Fitting a nanobody to a bacterial DUF1810 domain-containing protein

This site on a bacterial DUF1810 domain-containing protein poses a problem of mixed chemistry. Greasy and aromatic side chains lie near both acidic and basic ones, so a binder must cover nonpolar surface while accommodating charges of either sign. Nothing here is measured in a laboratory: the structures and the verdict on each mutant are computational predictions.

Target sequence: MTDPYNLHRFVEAQDAGDTYATALEELRAGRKRSHWMWFVFPQIAGLGSSLMARTYAISSAAEADAYLRHPVLGPRLLEAAAAVAVLPAPSAADVLGAVDAVKLRSSMTLFARAAPHQPVFQRVLDRFYDGVPDEETDRRL

Starting nanobody: DVQLQASGGGSVQAGGSLRLSCVASQNLDDFVLLGWYRQVPGSQRERVALIPMGKANYAGSVEGRFTISRDNAKNSIYLQMNNLKPEDSAVYYCRALNRNSYWGQGTQVTVSS

Predicted starting complex, target first:
């Protein structure tokens, strides 16, 4: 199977040192303690300028769709989003810190647009962001 | 466009050492991952040693014998291979990753018993 978006870069990042398993464990515990945000909750290109932000940016709605259809990445994103949606924390910032809470909103907006029939992304927005999407993500779609 | 030029392969007796070099056409800080892979005919490329943004990571079969390093001033990464074994014989490829994955042309390492 060809990989025109090099989605494999996400699989490699998530598998390195069991990073996805660690991320999911930290989410379920309600406290992010390590660095995985760019790989696990990717956002649209143009929101960040760092090397990490550019490397793991999603270039388009078409790439977001391909990400969701990926046999490893799609199920992982749905699982991670579901874990966030049920957290009892009072805010996303209590779980992720202020900067990564902004990234989560951007990521959930992107995938809610790419897959409107997958309710979990909007559920995270409803739970932690009063249902308000990230306007900067919408401008870039 | 990124170019990677690998060198330093050769033939050596078991127990010997080799040092591989890979020169990138641009600054190494432009990449989130740098490393070395190897491939024997008929097999998939396998990870040997990586420098992600954190600590170096090694395949279990080479841990303690191989050391990866970088020199930003020379845009170069290196693989020091000690106590070489015949099973280390392969074509060694350097890799650099940003949004795209870039590969060197490969350098042959042959370890005779």
């Amino acid at each position: 199977m060809t990989d025109p978006y090099n989605l494999h870069r996400f699989v490699e990042a998530q598998d390195a040192g069991d990073t996805y398993a660690t991320a999911l464990e930290e989410l379920r515990a309600g406290r992010k303690r390590s660095h995985w945000m760019w790989f696990v909750f990717p956002q649209i290109a143009g929101l960040g300028s760092s090397l990490m932000a550019r490397t793991y940016a999603i270039s388009s709605a078409a790439e977001a769709d391909a990400y969701l259809r990926h046999p490893v990445l799609g199920p992982r994103l749905l699982e991670a989003a579901a874990a966030v949606a049920v957290l009892p924390a009072p805010s996303a910032a209590d779980v992720l810190g202020a900067v990564d809470a902004v990234k989560l909103r951007s990521s959930m907006t992107l995938f809610a647009r790419a897959a409107p029939h997958q309710p979990v992304f909007q559920r995270v927005l409803d739970r932690f962001y009063d249902g308000v999407p990230d306007e900067e993500t919408d401008r870039r779609l | 466009d990124v170019q990677l030029q690998a060198s330093g392969g050769g033939s050596v007796q078991a127990g010997g050492s080799l040092r591989l070099s890979c020169v990138a056409s641009q600054n190494l800080d432009d990449f989130v991952l740098l490393g070395w892979y190897r491939q024997v005919p008929g097999s998939q490329r396998e990870r040997v040693a990586l420098i992600p943004m954190g600590k170096a990571n090694y395949a279990g079969s080479v841990e303690g014998r191989f050391t990866i390093s970088r020199d930003n001033a020379k845009n170069s990464i290196y693989l020091q291979m000690n106590n070489l074994k015949p099973e280390d014989s392969a074509v060694y490829y350097c890799r650099a990753l940003n949004r795209n994955s870039y590969w060197g042309q490969g350098t042959q390492v042959t370890v005779s018993s």

Residues are numbered sequentially along each chain, not by an antibody convention. At the start, the binder's Val32 in CDR1 rests on target Leu51, Met52 and Thr55, and its Met53 in CDR2 meets target Met52. In CDR3, Arg95 and Arg99 form salt bridges with target Glu12 and Glu63, respectively. Every substitution is made in the binder, and each mutant is compared with the template, the best design so far.

Is the nanobody a worse binder after Pro52Phe and Met53Leu in CDR2? Result: No, it is predicted to bind far better. Pro52 has no steady contact, whereas Phe52 lies against target Ala13, Ala16 and Phe39. Leu53 keeps the contact with target Met52 and adds Phe39, while framework Tyr37 gains a hydrogen bond to target Glu12. Burying more nonpolar surface probably helps, though the substitutions share the credit. Both enter the template.

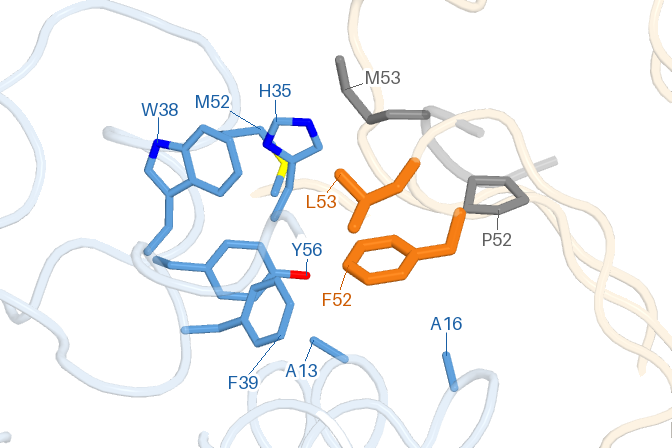
Pro52Phe and Met53Leu near target Ala13, Ala16, Phe39 and Met52, with old side chains gray, new ones orange and target residues blue. Each close-up shows one of several predicted models, with close polar atoms joined by dashes; the text follows the consensus of the predictions, so the two can differ.

Does the mutant with Leu53Lys, Leu97Gln and Arg99Lys enhance binding? Result: No, predicted binding falls sharply, and the template stays. The mutant cannot be placed reliably, so its contacts are unknown. Lys53 would bring charge to nonpolar target Phe39 and Met52, Gln97 replaces a leucine lying along target Arg9, and Lys99 lacks arginine's broad hydrogen-bonding group. Any of these could be costly.

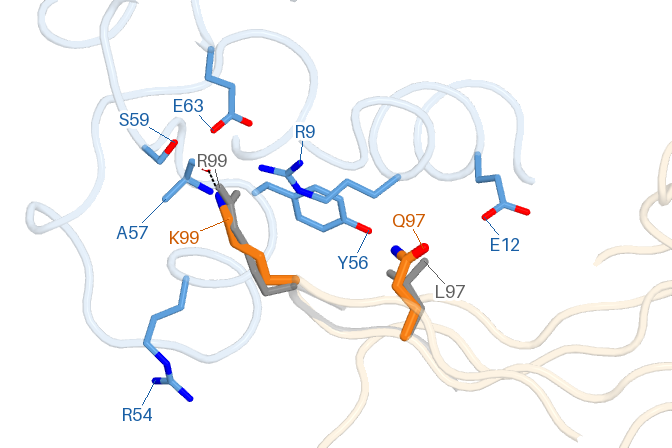
Arg99Lys and Leu97Gln with target Arg9, Ala57 and Glu63.

What is the binding outcome of Phe31Val, Leu33Arg and Arg99Tyr? Result: A large predicted reduction, with no trustworthy binding position. In the template, CDR1 residues Phe31 and Leu33 only graze target Leu51 and Glu12. Arg99 is more engaged, and tyrosine cannot reproduce its salt bridge to Glu63, a plausible but unisolated cause. None is kept.

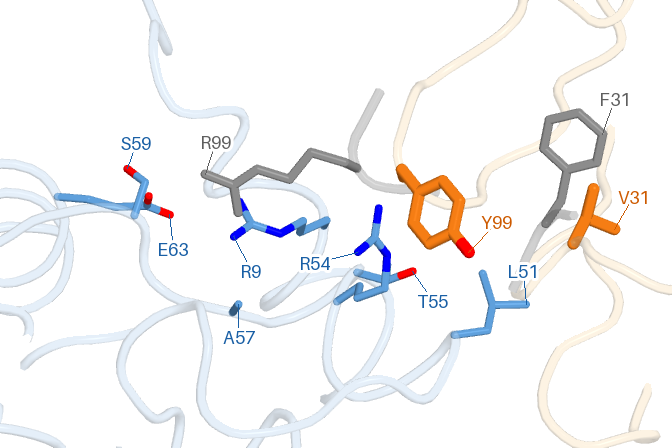
Arg99Tyr and Phe31Val with target Leu51, Ala57 and Glu63.

Does the binder fare worse after Leu53Met, Asn57Thr and Asn98His? Result: Yes, it is expected to bind far worse, so all are dropped. Met53 retains target Phe39 and Met52 and reaches His35. Thr57 in CDR2 brushes target Gly17, much as asparagine does, and His98 in CDR3 gains a backbone hydrogen bond with target Thr55. These contacts do not explain the loss.

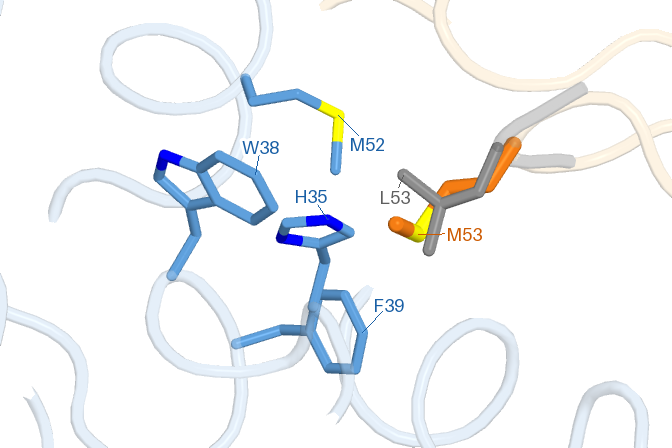
Leu53Met beside target His35, Trp38, Phe39 and Met52.

Do Val32Arg and Leu53Asn enhance binding? Result: No, modelled binding is much weaker, and the template stands. No dependable arrangement of the complex emerges. Val32 sits against target Leu51, Met52, Thr55 and Tyr56, and Leu53 against Phe39 and Met52. A long charged side chain and a polar amide probably suit this water-avoiding surface poorly.

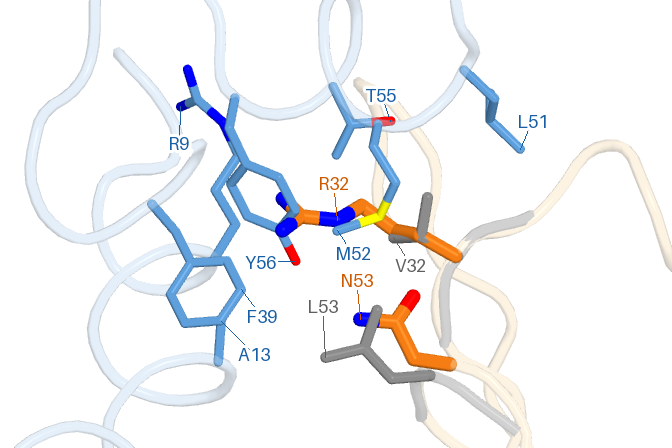
Val32Arg and Leu53Asn, laid onto the earlier design's pose, near target Phe39, Leu51, Met52 and Tyr56.

What comes of Leu33Met in CDR1? Result: A predicted improvement, and Met33 joins the template. Leucine only skims target Glu12, while methionine settles against it. The longer, flexible chain probably reaches the glutamate's nonpolar stem more easily, showing how a charged residue can also offer a surface for packing.

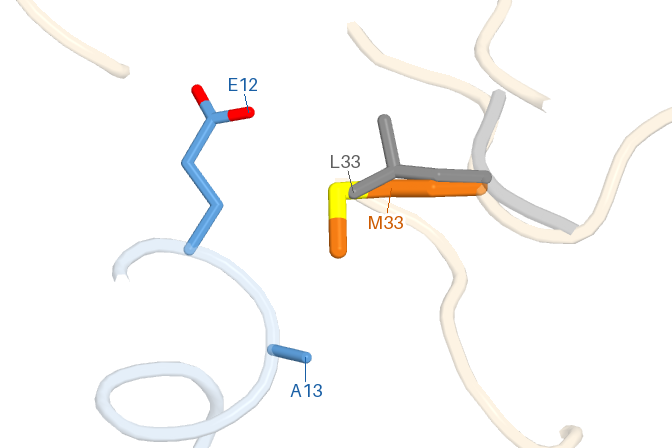
Leu33Met beside target Glu12 and Ala13.

Is binding worse after Asp30Leu, Asn98Thr and Arg99Glu? Result: Yes, far worse in the prediction, and none is retained. Positions 30 and 98 remain marginal contacts. Arg99 bonds to target Glu63 and the backbone of Ala57, whereas Glu99 pairs with target Arg54 instead. Binder Leu53 also loses target Met52. Despite added contacts from binder Asn57 and Leu97, the new salt bridge seems a poor trade.

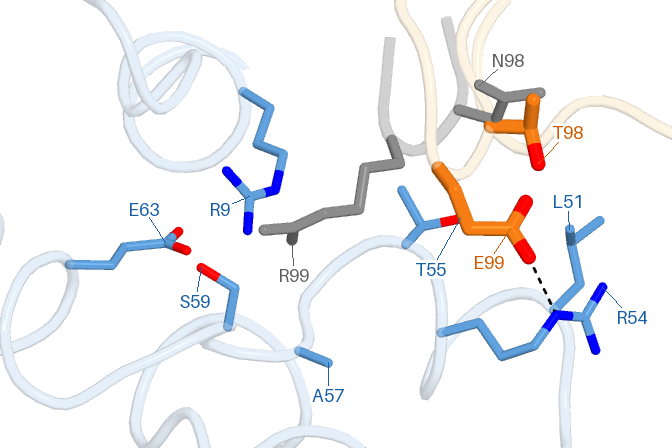
Arg99Glu and Asn98Thr with target Arg54, Thr55, Ala57 and Glu63.

Does combining Asp29Glu, Arg95Thr and Arg99Leu enhance binding? Result: No, it reduces predicted binding, leaving the template unchanged. Glu29, like aspartate, just brushes target Leu51. Thr95 gives up the salt bridge to target Glu12, and Leu99 gives up the one to Glu63. Leu99 lies along target Arg9, and both its backbone and binder Ser101 hydrogen-bond to target Asn6, apparently without making up the difference.

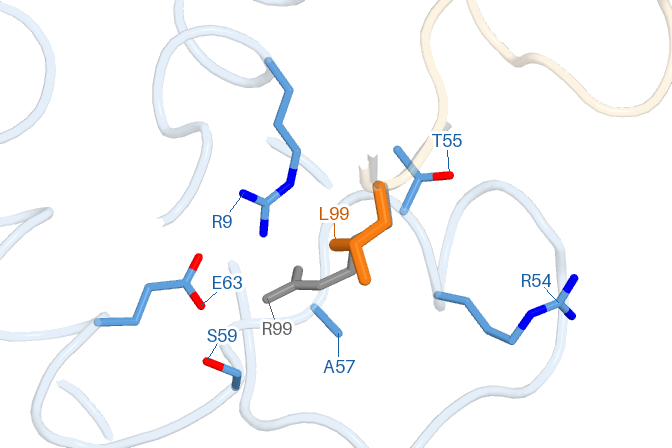
Arg99Leu with target Arg9, Ala57 and Glu63.

What is the outcome of Phe52Tyr and Asn98Gln? Result: A steep reduction in computed binding, so neither is kept. The template's Phe52 nestles among target Ala13, Ala16, Phe39, Met52 and Tyr56. Tyr52 exchanges that packing for a hydrogen bond to Tyr56, and binder Val32 and Met33 lose contacts too. Gln98 stays peripheral, so the likelier culprit is a hydroxyl disturbing a snug nonpolar fit.

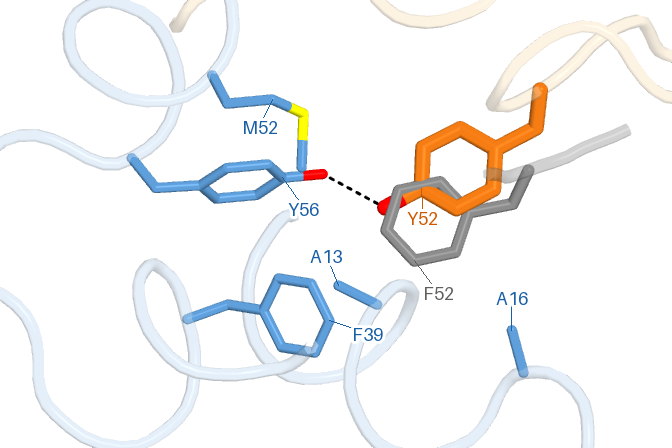
Phe52Tyr among target Ala13, Ala16, Phe39, Met52 and Tyr56.

Is the nanobody worse after Met33Arg and Arg99Glu? Result: Yes, it is predicted to bind far worse, and both are discarded. Arg33 keeps contact with target Glu12 and adds a hydrogen bond to its backbone, but forms no salt bridge. Glu99 again turns to target Arg54, abandoning Ala57 and Glu63. That recurring exchange casts suspicion on the charge reversal.

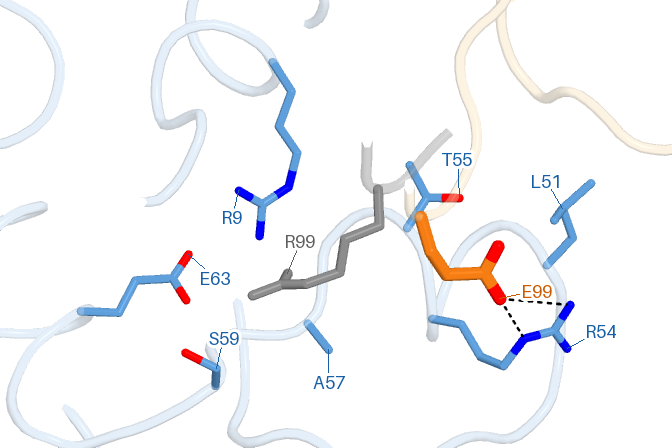
Arg99Glu with target Arg54, Ala57 and Glu63.

Does the mutant with Asp30Tyr, Asn100Glu and Ser101His enhance binding? Result: No, expected binding declines, and the template holds. Tyr30 still only grazes target Leu51. In CDR3, Glu100 loses a faint contact with target Asn6, while His101, unlike serine, leans on Asn6 and hydrogen-bonds to it. The contacts offer no clear reason for the decline.

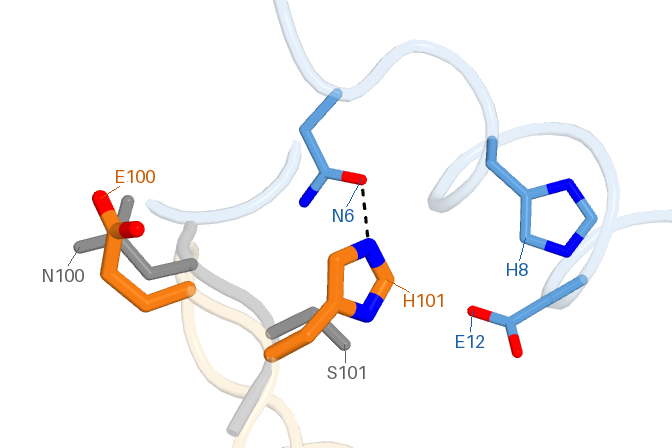
Ser101His and Asn100Glu near target Asn6, His8 and Glu12.

What does Val32Ile do to binding? Result: A predicted reduction, so valine stays. Isoleucine meets the same target residues, Leu51, Met52, Thr55 and Tyr56, but binder Phe52 loses its contact with Met52. Space appears tight here, and one extra carbon may be enough to unsettle a neighbor.

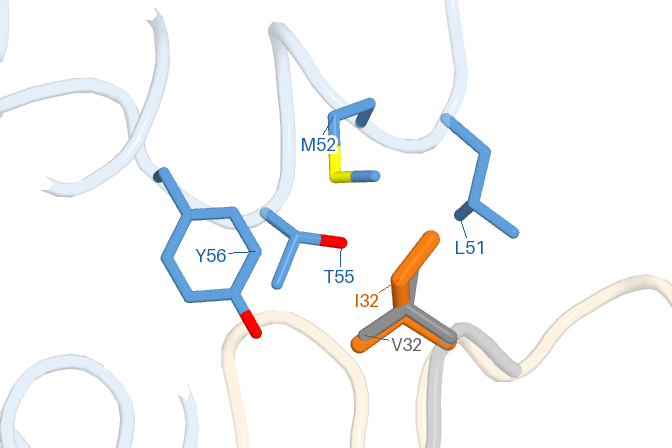
Val32Ile against target Leu51, Met52, Thr55 and Tyr56.

Does the binder do worse after Phe31Trp and Asn100Lys? Result: No, it is predicted to bind about the same, and the template is retained. Like the residues they replace, Trp31 and Lys100 only skim target Leu51 and Asn6, respectively. Binder Asn57 gains contact with target Ala16, to no evident benefit. Lying at the rim probably lets these positions absorb the added bulk and charge.

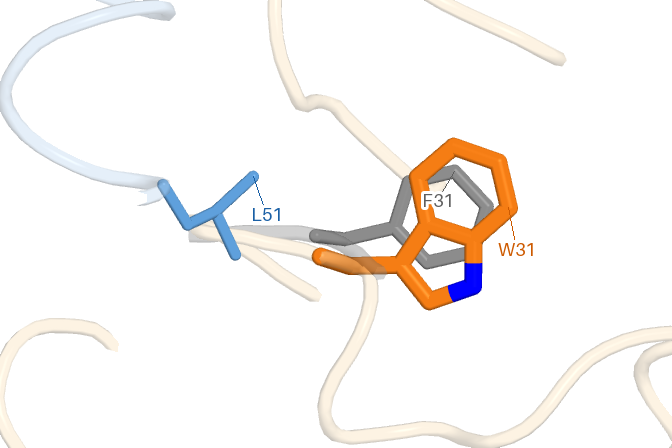
Phe31Trp beside target Leu51.

Do Met33Ile, Phe52Leu and Arg99Val enhance binding? Result: No, modelled binding drops greatly, and none goes forward. Ile33 loosens the contact with target Glu12. Leu52 holds target Ala13 and Phe39 but lets go of Ala16, Met52 and Tyr56. Val99 touches target Arg54 and cannot bond to Glu63. With all three regions weakened together, the blame cannot be divided.

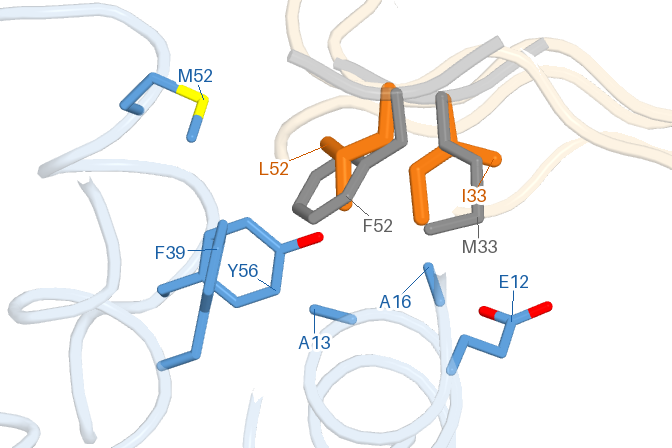
Phe52Leu and Met33Ile with target Glu12, Ala13, Phe39, Met52 and Tyr56.

What is the binding outcome of Asp30Gly, Phe31Tyr and Val32Ala? Result: A predicted improvement, and all three enter the template. Gly30 and Tyr31 remain at the fringe of target Leu51, while Ala32 keeps only Thr55 from valine's partners. The contacts alone do not explain the gain. Less crowding would fit the Val32Ile result, but glycine's flexibility or the tyrosine could also contribute.

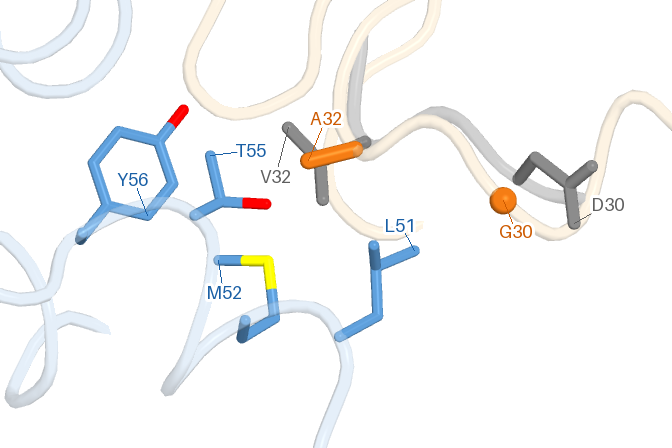
Val32Ala and Asp30Gly near target Leu51, Met52, Thr55 and Tyr56.

Is binding worse after Tyr31Phe and Leu53Phe? Result: Yes, it is predicted to be worse, and the template is unchanged. Position 31 still brushes target Leu51. Phe53 adds target His35 and Trp38 to Phe39 and Met52, but binder Arg99 loses contact with target Thr55. The larger ring may shift the binder's seating, though the missing hydroxyl at 31 could also matter.

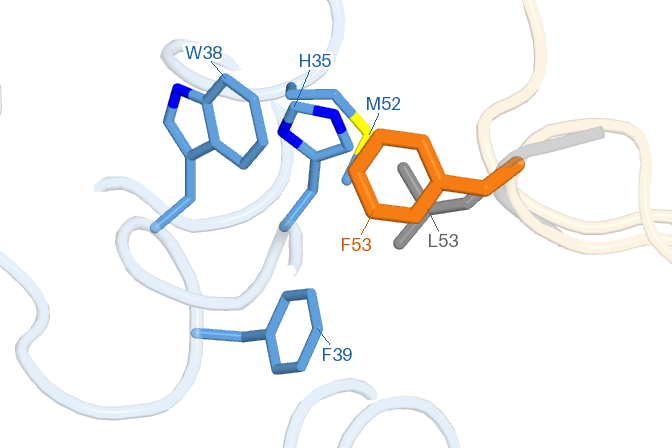
Leu53Phe beside target His35, Trp38, Phe39 and Met52.

Does Arg99Gly enhance binding? Result: No, it greatly reduces predicted binding, so arginine stays. Glycine preserves the backbone hydrogen bond to target Asn6 but loses the packing against Thr55, the hydrogen bond to Ala57 and the salt bridge to Glu63. This lone substitution suggests that arginine's interactions outweigh any repulsion from nearby target Arg9, although glycine may also loosen the loop.

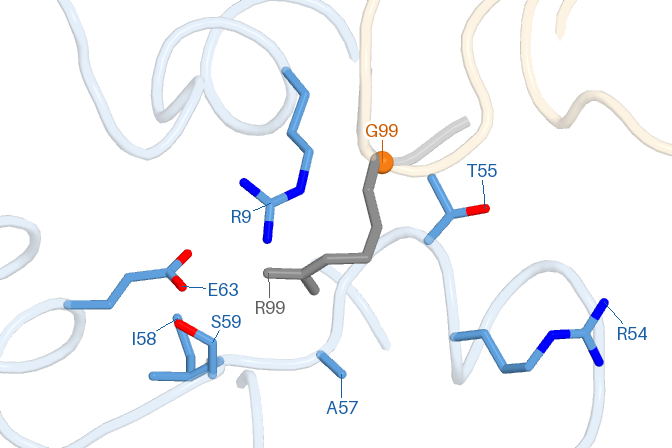
Arg99Gly with target Arg9, Thr55, Ala57 and Glu63.

What comes of Tyr31Phe with Arg99Val? Result: A large reduction in expected binding, and neither is adopted. Phe31 stays at the edge of target Leu51. Val99 rests on target Arg54 and binder Leu97 picks up Thr55, but the bonds to target Asn6, Ala57 and Glu63 vanish. Nonpolar contact seems unable to replace that polar network.

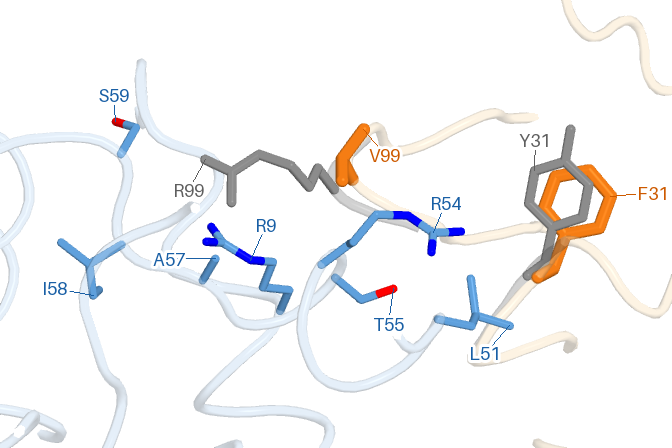
Arg99Val and Tyr31Phe with target Leu51, Arg54, Thr55 and Ala57.

The best design overall carries Asp30Gly, Phe31Tyr, Val32Ala, Leu33Met, Pro52Phe and Met53Leu. Its interface is modelled with confidence, and it is predicted to bind far better than the starting nanobody.

Final sequence: DVQLQASGGGSVQAGGSLRLSCVASQNLDGYAMLGWYRQVPGSQRERVALIFLGKANYAGSVEGRFTISRDNAKNSIYLQMNNLKPEDSAVYYCRALNRNSYWGQGTQVTVSS

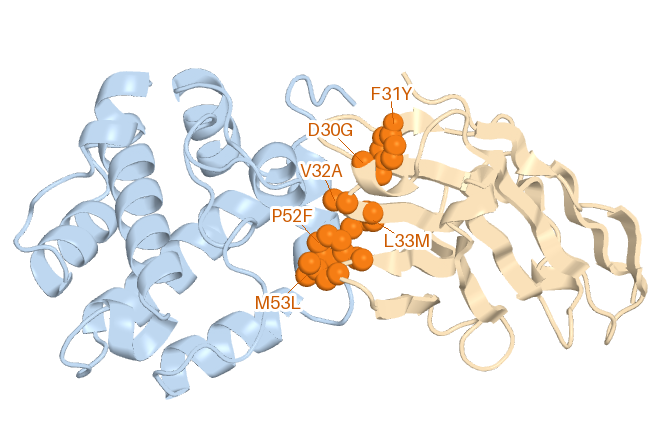
The whole final complex, with the target pale blue, the binder pale orange and side chains that differ from the start as orange spheres.

What does this target want from a binder? The predictions favor a fitted nonpolar core, with phenylalanine at binder position 52 against target Ala13, Phe39, Met52 and Tyr56, and leucine at 53 against Phe39 and Met52. They favor a small residue at 32 beside target Thr55, although alanine is tested only alongside Gly30 and Tyr31. Target Glu12 is met by the binder's flexible Met33, a hydrogen bond from Tyr37 and a salt bridge from Arg95. The strongest polar preference is for Arg99, reaching target Glu63 and the backbone of Ala57, since every mutant that replaces it fares worse.

The predictions argue against added bulk at 32 and, on evidence from combined substitutions, against a hydroxyl or smaller side chain at 52 and polar or larger aromatic residues at 53. Positions 31 and 100 appear more forgiving. Extra contacts alone are a poor guide, because several mutants gain them and still lose predicted affinity.